# A minibinder for protein N-terminal glutamine amidohydrolase

The target was protein N-terminal glutamine amidohydrolase from Mycena.

Target sequence: MLDPPSPPETVYTPFYCEENIYLLCEAFIAQQEDASVIIVSNELKTVALWNQKLSESVVVWDYHVVLLVRSRDQQHWIYDFDTRLPFPCLMQDYLSHTFREDVRSSYQSVFRIVPGPIFVEHFASDRSHMLTDASDSNSGSEASSIQTYRSPPPSHSPIRGKNARVANNLMRSFVCMIPSDETFGYVNDLRAMIDIAET

Starting binder sequence: MSVKEKVREAFREIAEEFKEAGFEELAEAYSDEVLDKIIEMMENDKEMSLEEIRKYLSSGHRPGGSEELEKLLMELVKKSKNN

Predicted complex (target, then binder):
């Protein structure tokens, strides 16, 4: 088994998984690696993941984003910046230790798989999903309604792929698991993901 | 109901949901004991933010996966800064 592709450079901002993975995907594509982006979510935006750095037990995400790279020896590697598992992790090991089939359906994960070049070309986020509705200054008479981020945003500019038609399509085109003419890639359940990992 | 009481009710509802889902350890992050600790920390540190609170709650982008709880916590933080 060959070593997994080494990431050329990583940029990590907590809670901005889609942007962390965008940059990693872009870097691997520039090295001509076979990269695909996996968006994990469900209808209720309540997906349960284990072995995440945020908790020793389970973390419930509204969505999560990881990278799949197929190495030249046909091994499937998962790059998840927020996992307690190795970075990268063999896809079989990642799936078996991160997801469980015996959870209520409201917490089960659905997976969108998008070819890396398509994601890089079309993805855009203006980070509006991370703004709070109730931010305000305590400055008294000059108080204004100032939105703040739920978590400090990355220092780099908001991402807009060269073919993105809007400034923000994270939720409607990637997190939403209902296929439409606004979405990319294809959608799998966990069993289908396990089948991919075993090929 | 006061903001504190609303937050406590939301914590109990979320804890009950997580217990029913089998997420016992996650439910403990929403105990009365954890909320009391968070309130005490806010009273001792007027710069306490939602980001800091979220670390105690073992949550993804939103505390408890709940927009309602998030709004209540923001109100509680804001009220604490005005005291």
């Amino acid at each position: 088994m060959l070593d997994p592709p080494s990431p050329p450079e990583t940029v990590y901002t907590p809670f901005y998984c889609e942007e962390n993975i965008y940059l990693l995907c872009e870097a691997f594509i520039a090295q001509q690696e076979d990269a695909s982006v996996i968006i994990v979510s469900n209808e209720l935006k309540t997906v349960a993941l284990w072995n995440q750095k945020l908790s020793e037990s389970v973390v419930v995400w509204d969505y999560h984003v990881v990278l799949l790279v197929r190495s030249r020896d046909q091994q499937h590697w998962i790059y998840d910046f927020d996992t307690r598992l190795p970075f990268p992790c063999l896809m079989q090991d990642y799936l078996s230790h991160t997801f469980r089939e015996d959870v209520r359906s409201s917490y089960q994960s659905v997976f969108r798989i998008v070819p890396g070049p398509i994601f890089v070309e079309h993805f855009a986020s203006d980070r509006s999903h991370m703004l709070t509705d109730a931010s305000d200054s305590n400055s008294g008479s000059e108080a204004s309604s100032i939105q703040t981020y739920r978590s400090p945003p990355p220092s780099h500019s908001p991402i807009r792929g060269k073919n993105a038609r809007v400034a923000n399509n994270l939720m409607r085109s990637f997190v939403c698991m209902i296929p439409s003419d606004e979405t990319f890639g294809y959608v799998n359940d966990l069993r289908a993901m396990i089948d991919i990992a075993e090929t | 109901m006061s903001v504190k009481e609303k937050v406590r009710e939301a914590f109990r509802e979320i804890a009950e949901e997580f217990k029913e889902a089998g997420f016992e350890e996650l439910a403990e992050a929403y105990s009365d004991e954890v909320l009391d600790k968070i309130i005490e920390m806010m009273e001792n540190d007027k710069e306490m933010s939602l980001e800091e609170i979220r670390k105690y709650l073992s949550s993804g982008h939103r505390p408890g996966g709940s927009e309602e709880l998030e709004k209540l916590l923001m109100e509680l933080v804001k009220k604490s800064k005005n005291n």

All structures and effects on binding were computed, and none was tested by experiment.

## The central loop and the first two helices

Design 1 made the edits Gly60Tyr+His61Ile in the starting binder, the first incumbent (the best design so far). In the binder's central loop, Gly60 had grazed target Phe15, Leu54 and the Val59 to Trp61 strand. Binder His61 had nestled among target Phe15, Trp61, Asp62, Tyr63 and Met130, hydrogen bonding to Asp62 and the Phe15 backbone. Compared with the incumbent, the edits produced looser predicted binding and were dropped. Neither new residue kept a steady contact, and the binder shifted. Isoleucine lacks histidine's side-chain hydrogen bonds, and tyrosine may have been too bulky.

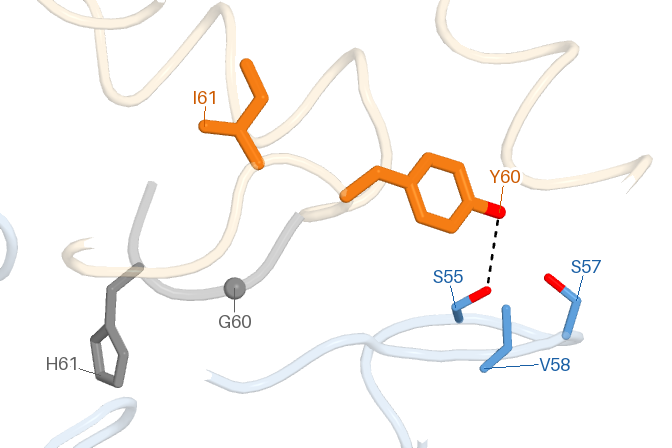
Gly60Tyr+His61Ile near target Ser55, Ser57 and Val58, with the old binder overlaid on the new pose, old side chains gray, new ones orange and target residues blue. Each close-up shows one of several predicted models, with close polar atoms joined by dashes; the text counts only contacts that most of the models share.

Design 2 introduced Glu20Arg+Glu25Pro. Binder Glu20, in helix 1, had made a backbone hydrogen bond to target Arg104, and Glu25, in helix 2, had rested on target Ser57. Carrying these edits, the binder was predicted to bind far worse than the incumbent, which stayed in place. Pro25 kept its contact, but Arg20 put a positive charge beside target Arg104, and binder His61 lost several contacts. Charge repulsion or a backbone distorted by proline could have been responsible.

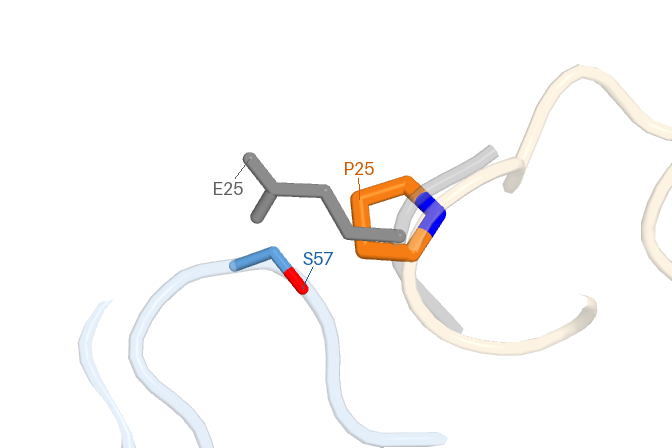
Glu25Pro beside target Ser57.

Design 3 tried Glu52Lys+Ser58Gly. Binder Glu52, in helix 4, had no steady target contact, while the loop residue Ser58 had brushed target Leu54 and Ser55. The edits made predicted binding stronger, and this design became the incumbent. Lys52 found no partner, Gly58 also brushed target Val59, and binder Arg62 no longer lay near the like charge of target Arg150. Glycine may have let the loop settle more comfortably, although neither edit was tested alone.

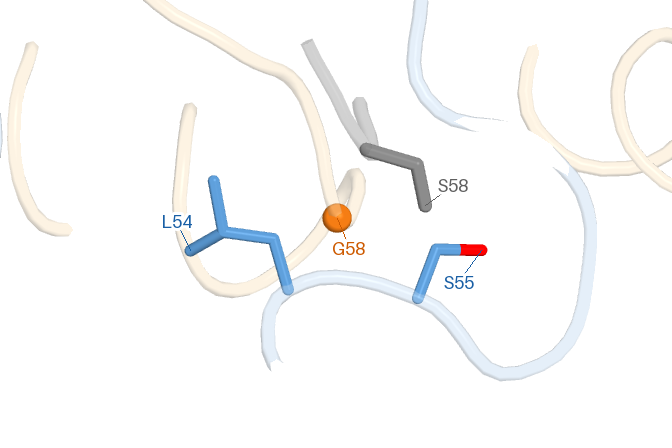
Ser58Gly beside target Leu54 and Ser55.

Design 4 added Ala21Met+Arg62Gln to this new incumbent, where Ala21 of helix 1 lay against target Tyr107 and Arg62 of the central loop formed a salt bridge with target Asp62. The pair produced much looser modeled binding and was discarded. Met21 also reached target Val103 and Arg104, but binder Phe23 lost target Ala48, and Gln62 only skimmed target Val60 and Asp62. The lost charge pair and crowding by methionine were both plausible causes.

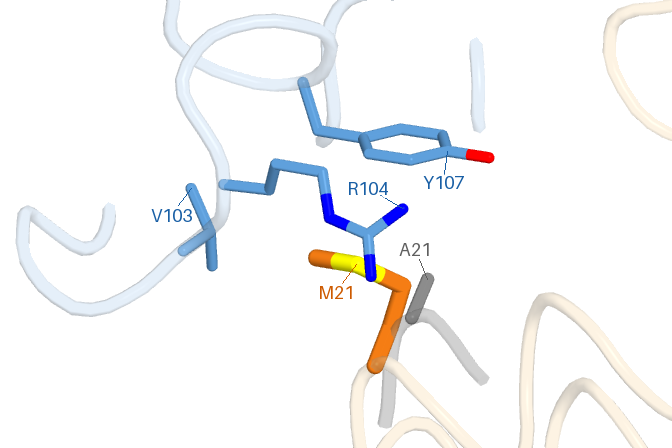
Ala21Met among target Val103, Arg104 and Tyr107.

Design 5 made two loop edits, Lys46Glu+Gly60Phe. Binder Lys46 had no lasting contact, and Gly60 had lightly touched target Phe15, Leu54 and Val59 to Trp61. With them, the binder was expected to bind far worse than the incumbent. Glu46 remained unengaged, Phe60 grazed only target Leu54, and binder His61 lost its hydrogen bond to the target Phe15 backbone. Together with design 1, this suggested that position 60 had little room for an aromatic ring.

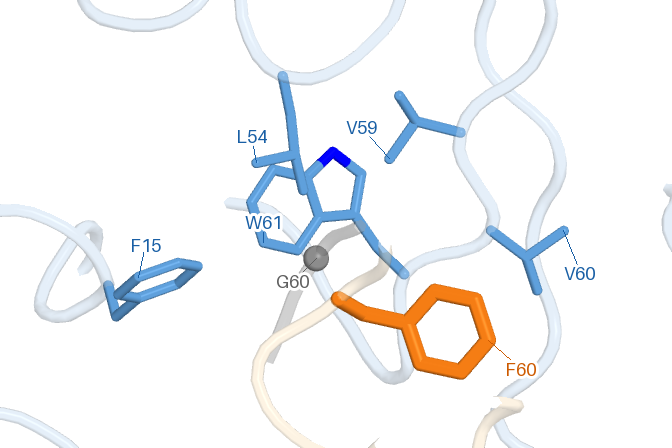
Gly60Phe with target Phe15, Leu54, Val59, Val60 and Trp61.

Design 6, Arg62Ser+Glu75His, replaced the partner of target Asp62 and a helix 5 residue with no steady contact. The edits made computed binding much weaker. Ser62 merely brushed target Arg150, and His75 brushed target Ser135 and Asp136. Short, neutral serine probably could not make up for the salt bridge.

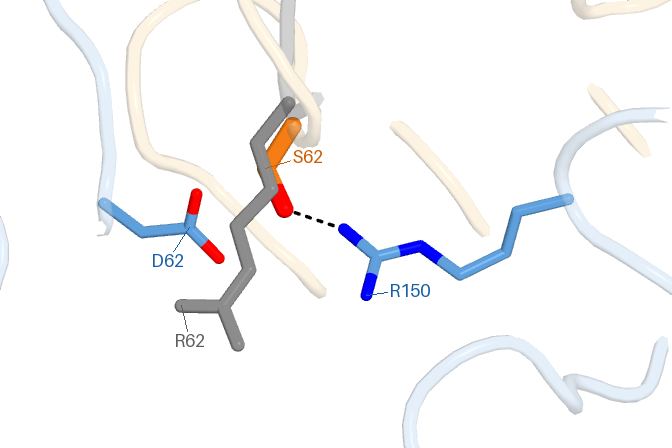
Arg62Ser with target Asp62 and Arg150.

Design 7 carried Leu26Trp+Arg62Leu. Binder Leu26, in helix 2, had leaned on target Val58, and Arg62 had paired with target Asp62. Relative to the incumbent, the edits produced far looser predicted binding. The binder could not be placed reliably, so contacts offered no explanation. Tryptophan may have overfilled its site while leucine removed a useful charge.

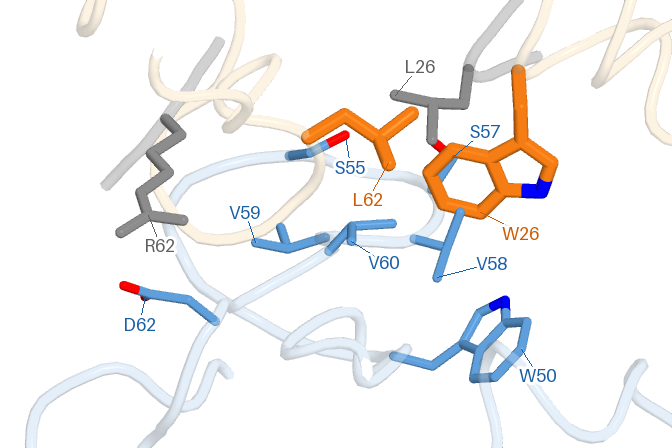
Leu26Trp+Arg62Leu overlaid on the incumbent's pose, near target Trp50, Val58, Val60 and Asp62.

## Helices 4 and 5 along the target loops

Design 8 placed Glu51Ala+Arg54Glu in helix 4. Binder Glu51 had contacted target Pro152, while Arg54 had lain against target Phe15 and hydrogen bonded to the target Arg150 backbone. So edited, the binder was predicted to bind worse than the incumbent. Ala51 touched target Phe15 and Ser151 and made a backbone hydrogen bond with target Arg150. Glu54 still touched target Phe15 but lacked arginine's hydrogen bond, a loss that may have outweighed the gains.

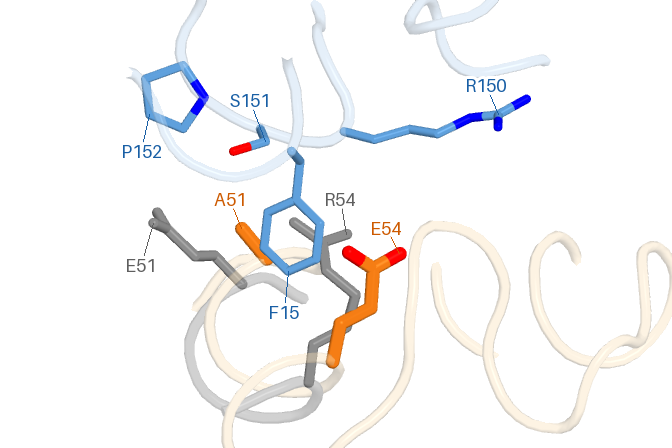
Glu51Ala+Arg54Glu with target Phe15, Arg150, Ser151 and Pro152.

Design 9 tested Leu50Trp+Met74Lys. Binder Leu50, in helix 4, had grazed target Arg150, and Met74, in helix 5, had rested on target Thr132. The pair made modeled binding much weaker. Trp50 achieved only glancing contacts, although Lys74 hydrogen bonded to target Thr132 and reached target Ser135. These contacts did not explain the result; the edits may have disturbed packing between the binder's own helices.

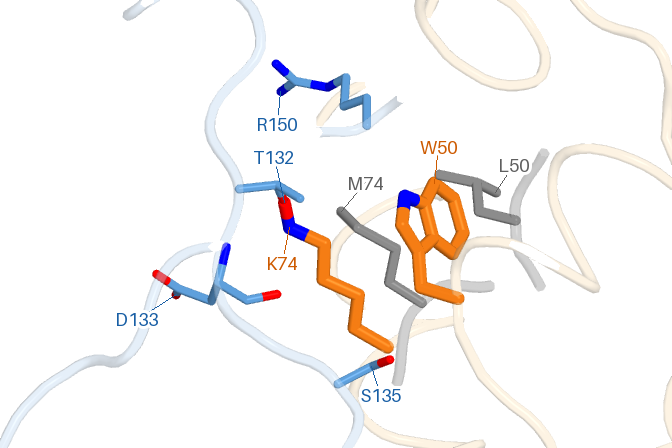
Leu50Trp+Met74Lys with target Thr132, Asp133, Ser135 and Arg150.

Design 10, Leu50Gln+Lys71Arg, changed the same leucine near target Arg150 and a helix 5 lysine without a target partner. Against the incumbent, it produced much looser computed binding. Neither new residue held a contact, though binder Lys78 gained a salt bridge to target Asp136. Leucine's size and nonpolar character may both have mattered to the fold, but the interface gave no clear answer.

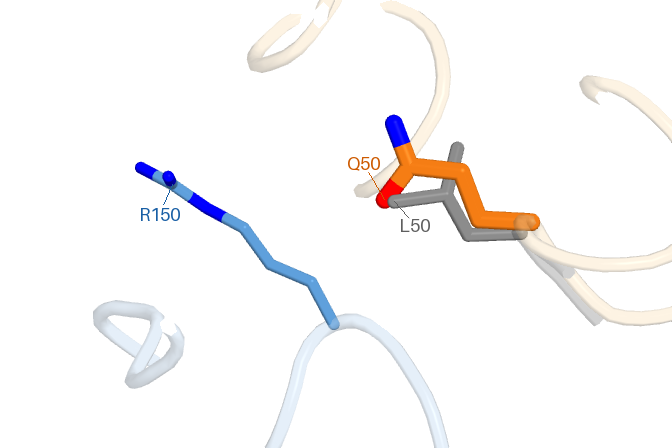
Leu50Gln near target Arg150.

## The Tyr107 patch of the target and its neighboring strand

Design 11 introduced Glu17Tyr+Glu75Arg. Binder Glu17, in helix 1, had formed a salt bridge with target Arg104 and a hydrogen bond with target Tyr107; Glu75 had no steady partner. Carrying both edits, the binder was expected to bind worse than the incumbent. Tyr17 lay against target Tyr107, and Arg75 stayed unengaged. Ring packing was probably a poor exchange for the polar interactions.

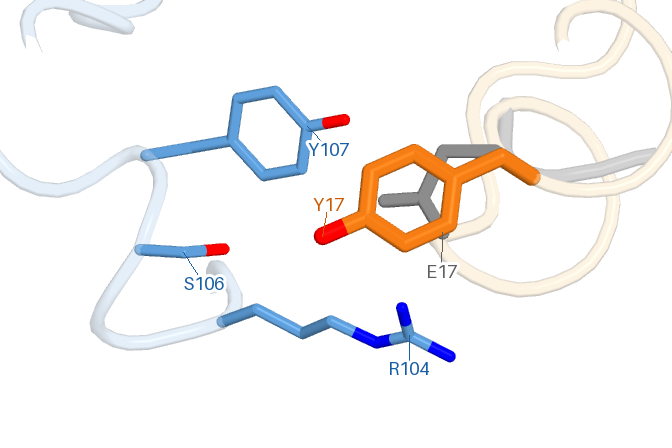
Glu17Tyr with target Arg104, Ser106 and Tyr107.

Design 12 made Ala21Tyr+Phe23Val. Binder Ala21 had touched target Tyr107, and Phe23, in the loop after helix 1, had sat among target Ala48, Trp50, Val58, Val103 and Tyr107. The edits made predicted binding far weaker. No dependable arrangement of the complex emerged. Valine was probably too small for this hydrophobic patch, and tyrosine may have been too large for alanine's place.

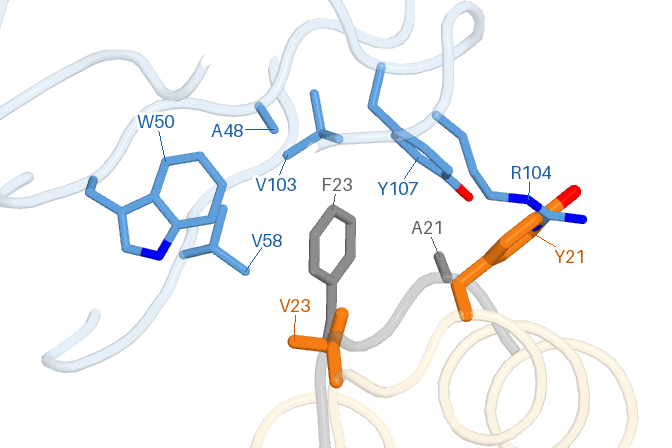
Ala21Tyr+Phe23Val overlaid on the incumbent's pose, with target Ala48, Trp50, Val58, Val103, Arg104 and Tyr107.

Design 13 tried Gly58Tyr+Glu75Lys. Binder Gly58 had skimmed target Leu54, Ser55 and Val59, whereas Glu75 had held no contact. The pair produced far looser modeled binding than the incumbent showed. Tyr58 grazed only target Leu54, Lys75 found no partner, and the binder shifted, separating its His61 from target Phe15. This fitted the idea that the loop needed a small, flexible residue at position 58.

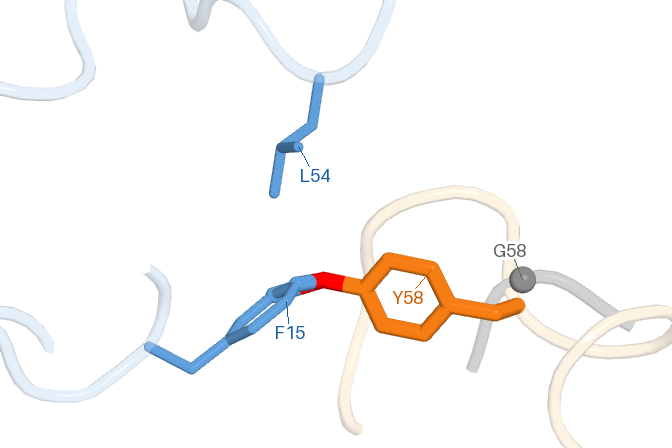
Gly58Tyr near target Phe15 and Leu54, with the old binder overlaid on the new pose.

Design 14, Leu26Ile+Arg62His, altered the binder residues that had met target Val58 and Asp62, respectively. With these edits, the binder was predicted to bind worse than the incumbent. Ile26 kept its contact, and His62 touched and hydrogen bonded to target Asp62. That polar link may explain why the decline was smaller than with other replacements of Arg62, though the accompanying edits differed.

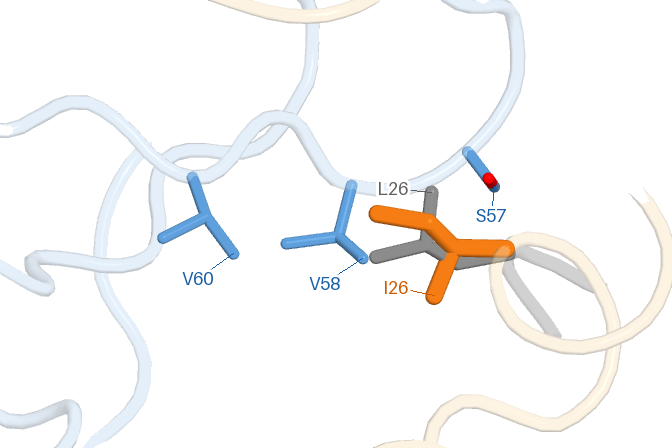
Leu26Ile with target Ser57, Val58 and Val60.

Design 15 carried Phe18Leu+Glu67Pro. Binder Phe18, in helix 1, had contacted target Val60 and Tyr107, and Glu67, in helix 5, had no lasting contact. The edits made computed binding much weaker. Leu18 only brushed target Tyr107, Pro67 made no steady contact, and binder Glu17 lost its salt bridge to target Arg104. The smaller side chain may have loosened packing around helix 1, or proline may have disrupted helix 5.

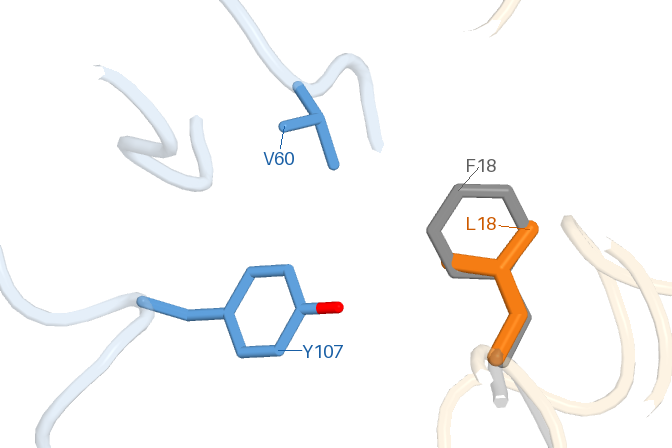
Phe18Leu with target Val60 and Tyr107.

Design 16 tested Phe23Glu+Leu50His. Binder Phe23 had occupied the patch around target Trp50 and Tyr107, and Leu50 had just reached target Arg150. Compared with the incumbent, the edits produced far looser predicted binding. The binder's position was too uncertain to assign contacts. Burying a carboxylate among nonpolar side chains was likely costly, although His50 could also have contributed.

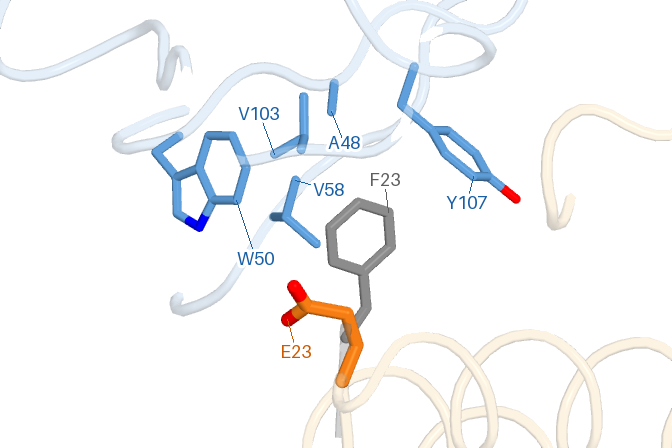
Phe23Glu overlaid on the incumbent's pose, with target Ala48, Trp50, Val58, Val103 and Tyr107.

## The helices behind the interface

Design 17 made Val7Ala+Met42Ile in binder helices 1 and 3, where neither old residue had steadily touched the target. Carrying these edits, the binder was predicted to bind better than the incumbent and replaced it. The new residues also lacked target contacts, but binder Glu51 now touched target Ser151, and binder Arg54 hydrogen bonded to that serine. Meanwhile, binder Phe18 lost target Val60 and Tyr107, and binder Arg62 again approached target Arg150. Repacking within the binder may have seated helix 4 more favorably.

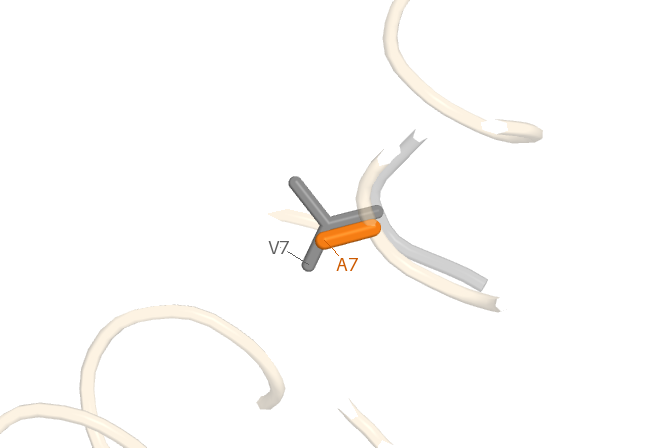
Val7Ala, with no target residue near enough to be drawn.

## The interface as a whole

Design 17 was the best overall. It carried Val7Ala+Met42Ile+Glu52Lys+Ser58Gly, had a confidently modeled interface, and was predicted to bind far better than the starting binder.

Final binder sequence: MSVKEKAREAFREIAEEFKEAGFEELAEAYSDEVLDKIIEMIENDKEMSLEKIRKYLGSGHRPGGSEELEKLLMELVKKSKNN

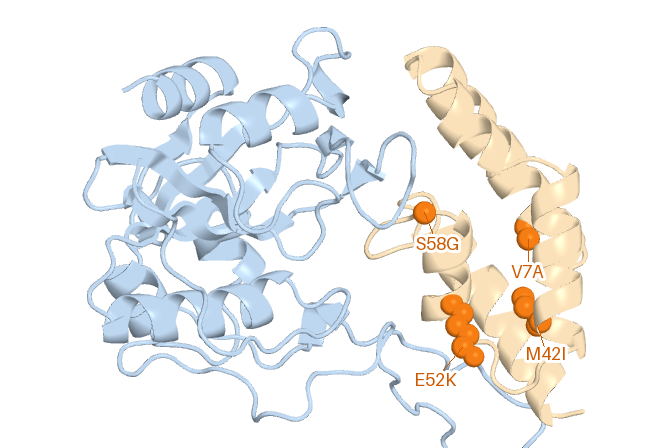
The final complex, with the target pale blue, the binder pale orange and side chains that differ from the start as orange spheres.

Because edits came in pairs, each position's preference remained an inference. The predictions favored two binder anchors: a large aromatic, Phe23, against target Ala48, Trp50, Val58 and Tyr107, and a hydrogen-bonding ring, His61, at target Phe15 and Asp62. Around them, they favored an acidic Glu17 and small Ala21 near target Tyr107, leucines at binder positions 26 and 50, and Arg54 donating a hydrogen bond to the target Arg150 backbone. Designs keeping binder Arg62 were preferred over every replacement tried, although its salt bridge was not evident in the final model.

The predictions disfavored aromatic rings in place of binder Gly58 and Gly60, small or charged residues at position 23, and prolines in the helices. They favored keeping the anchors intact while adjusting residues that touched the target lightly or not at all.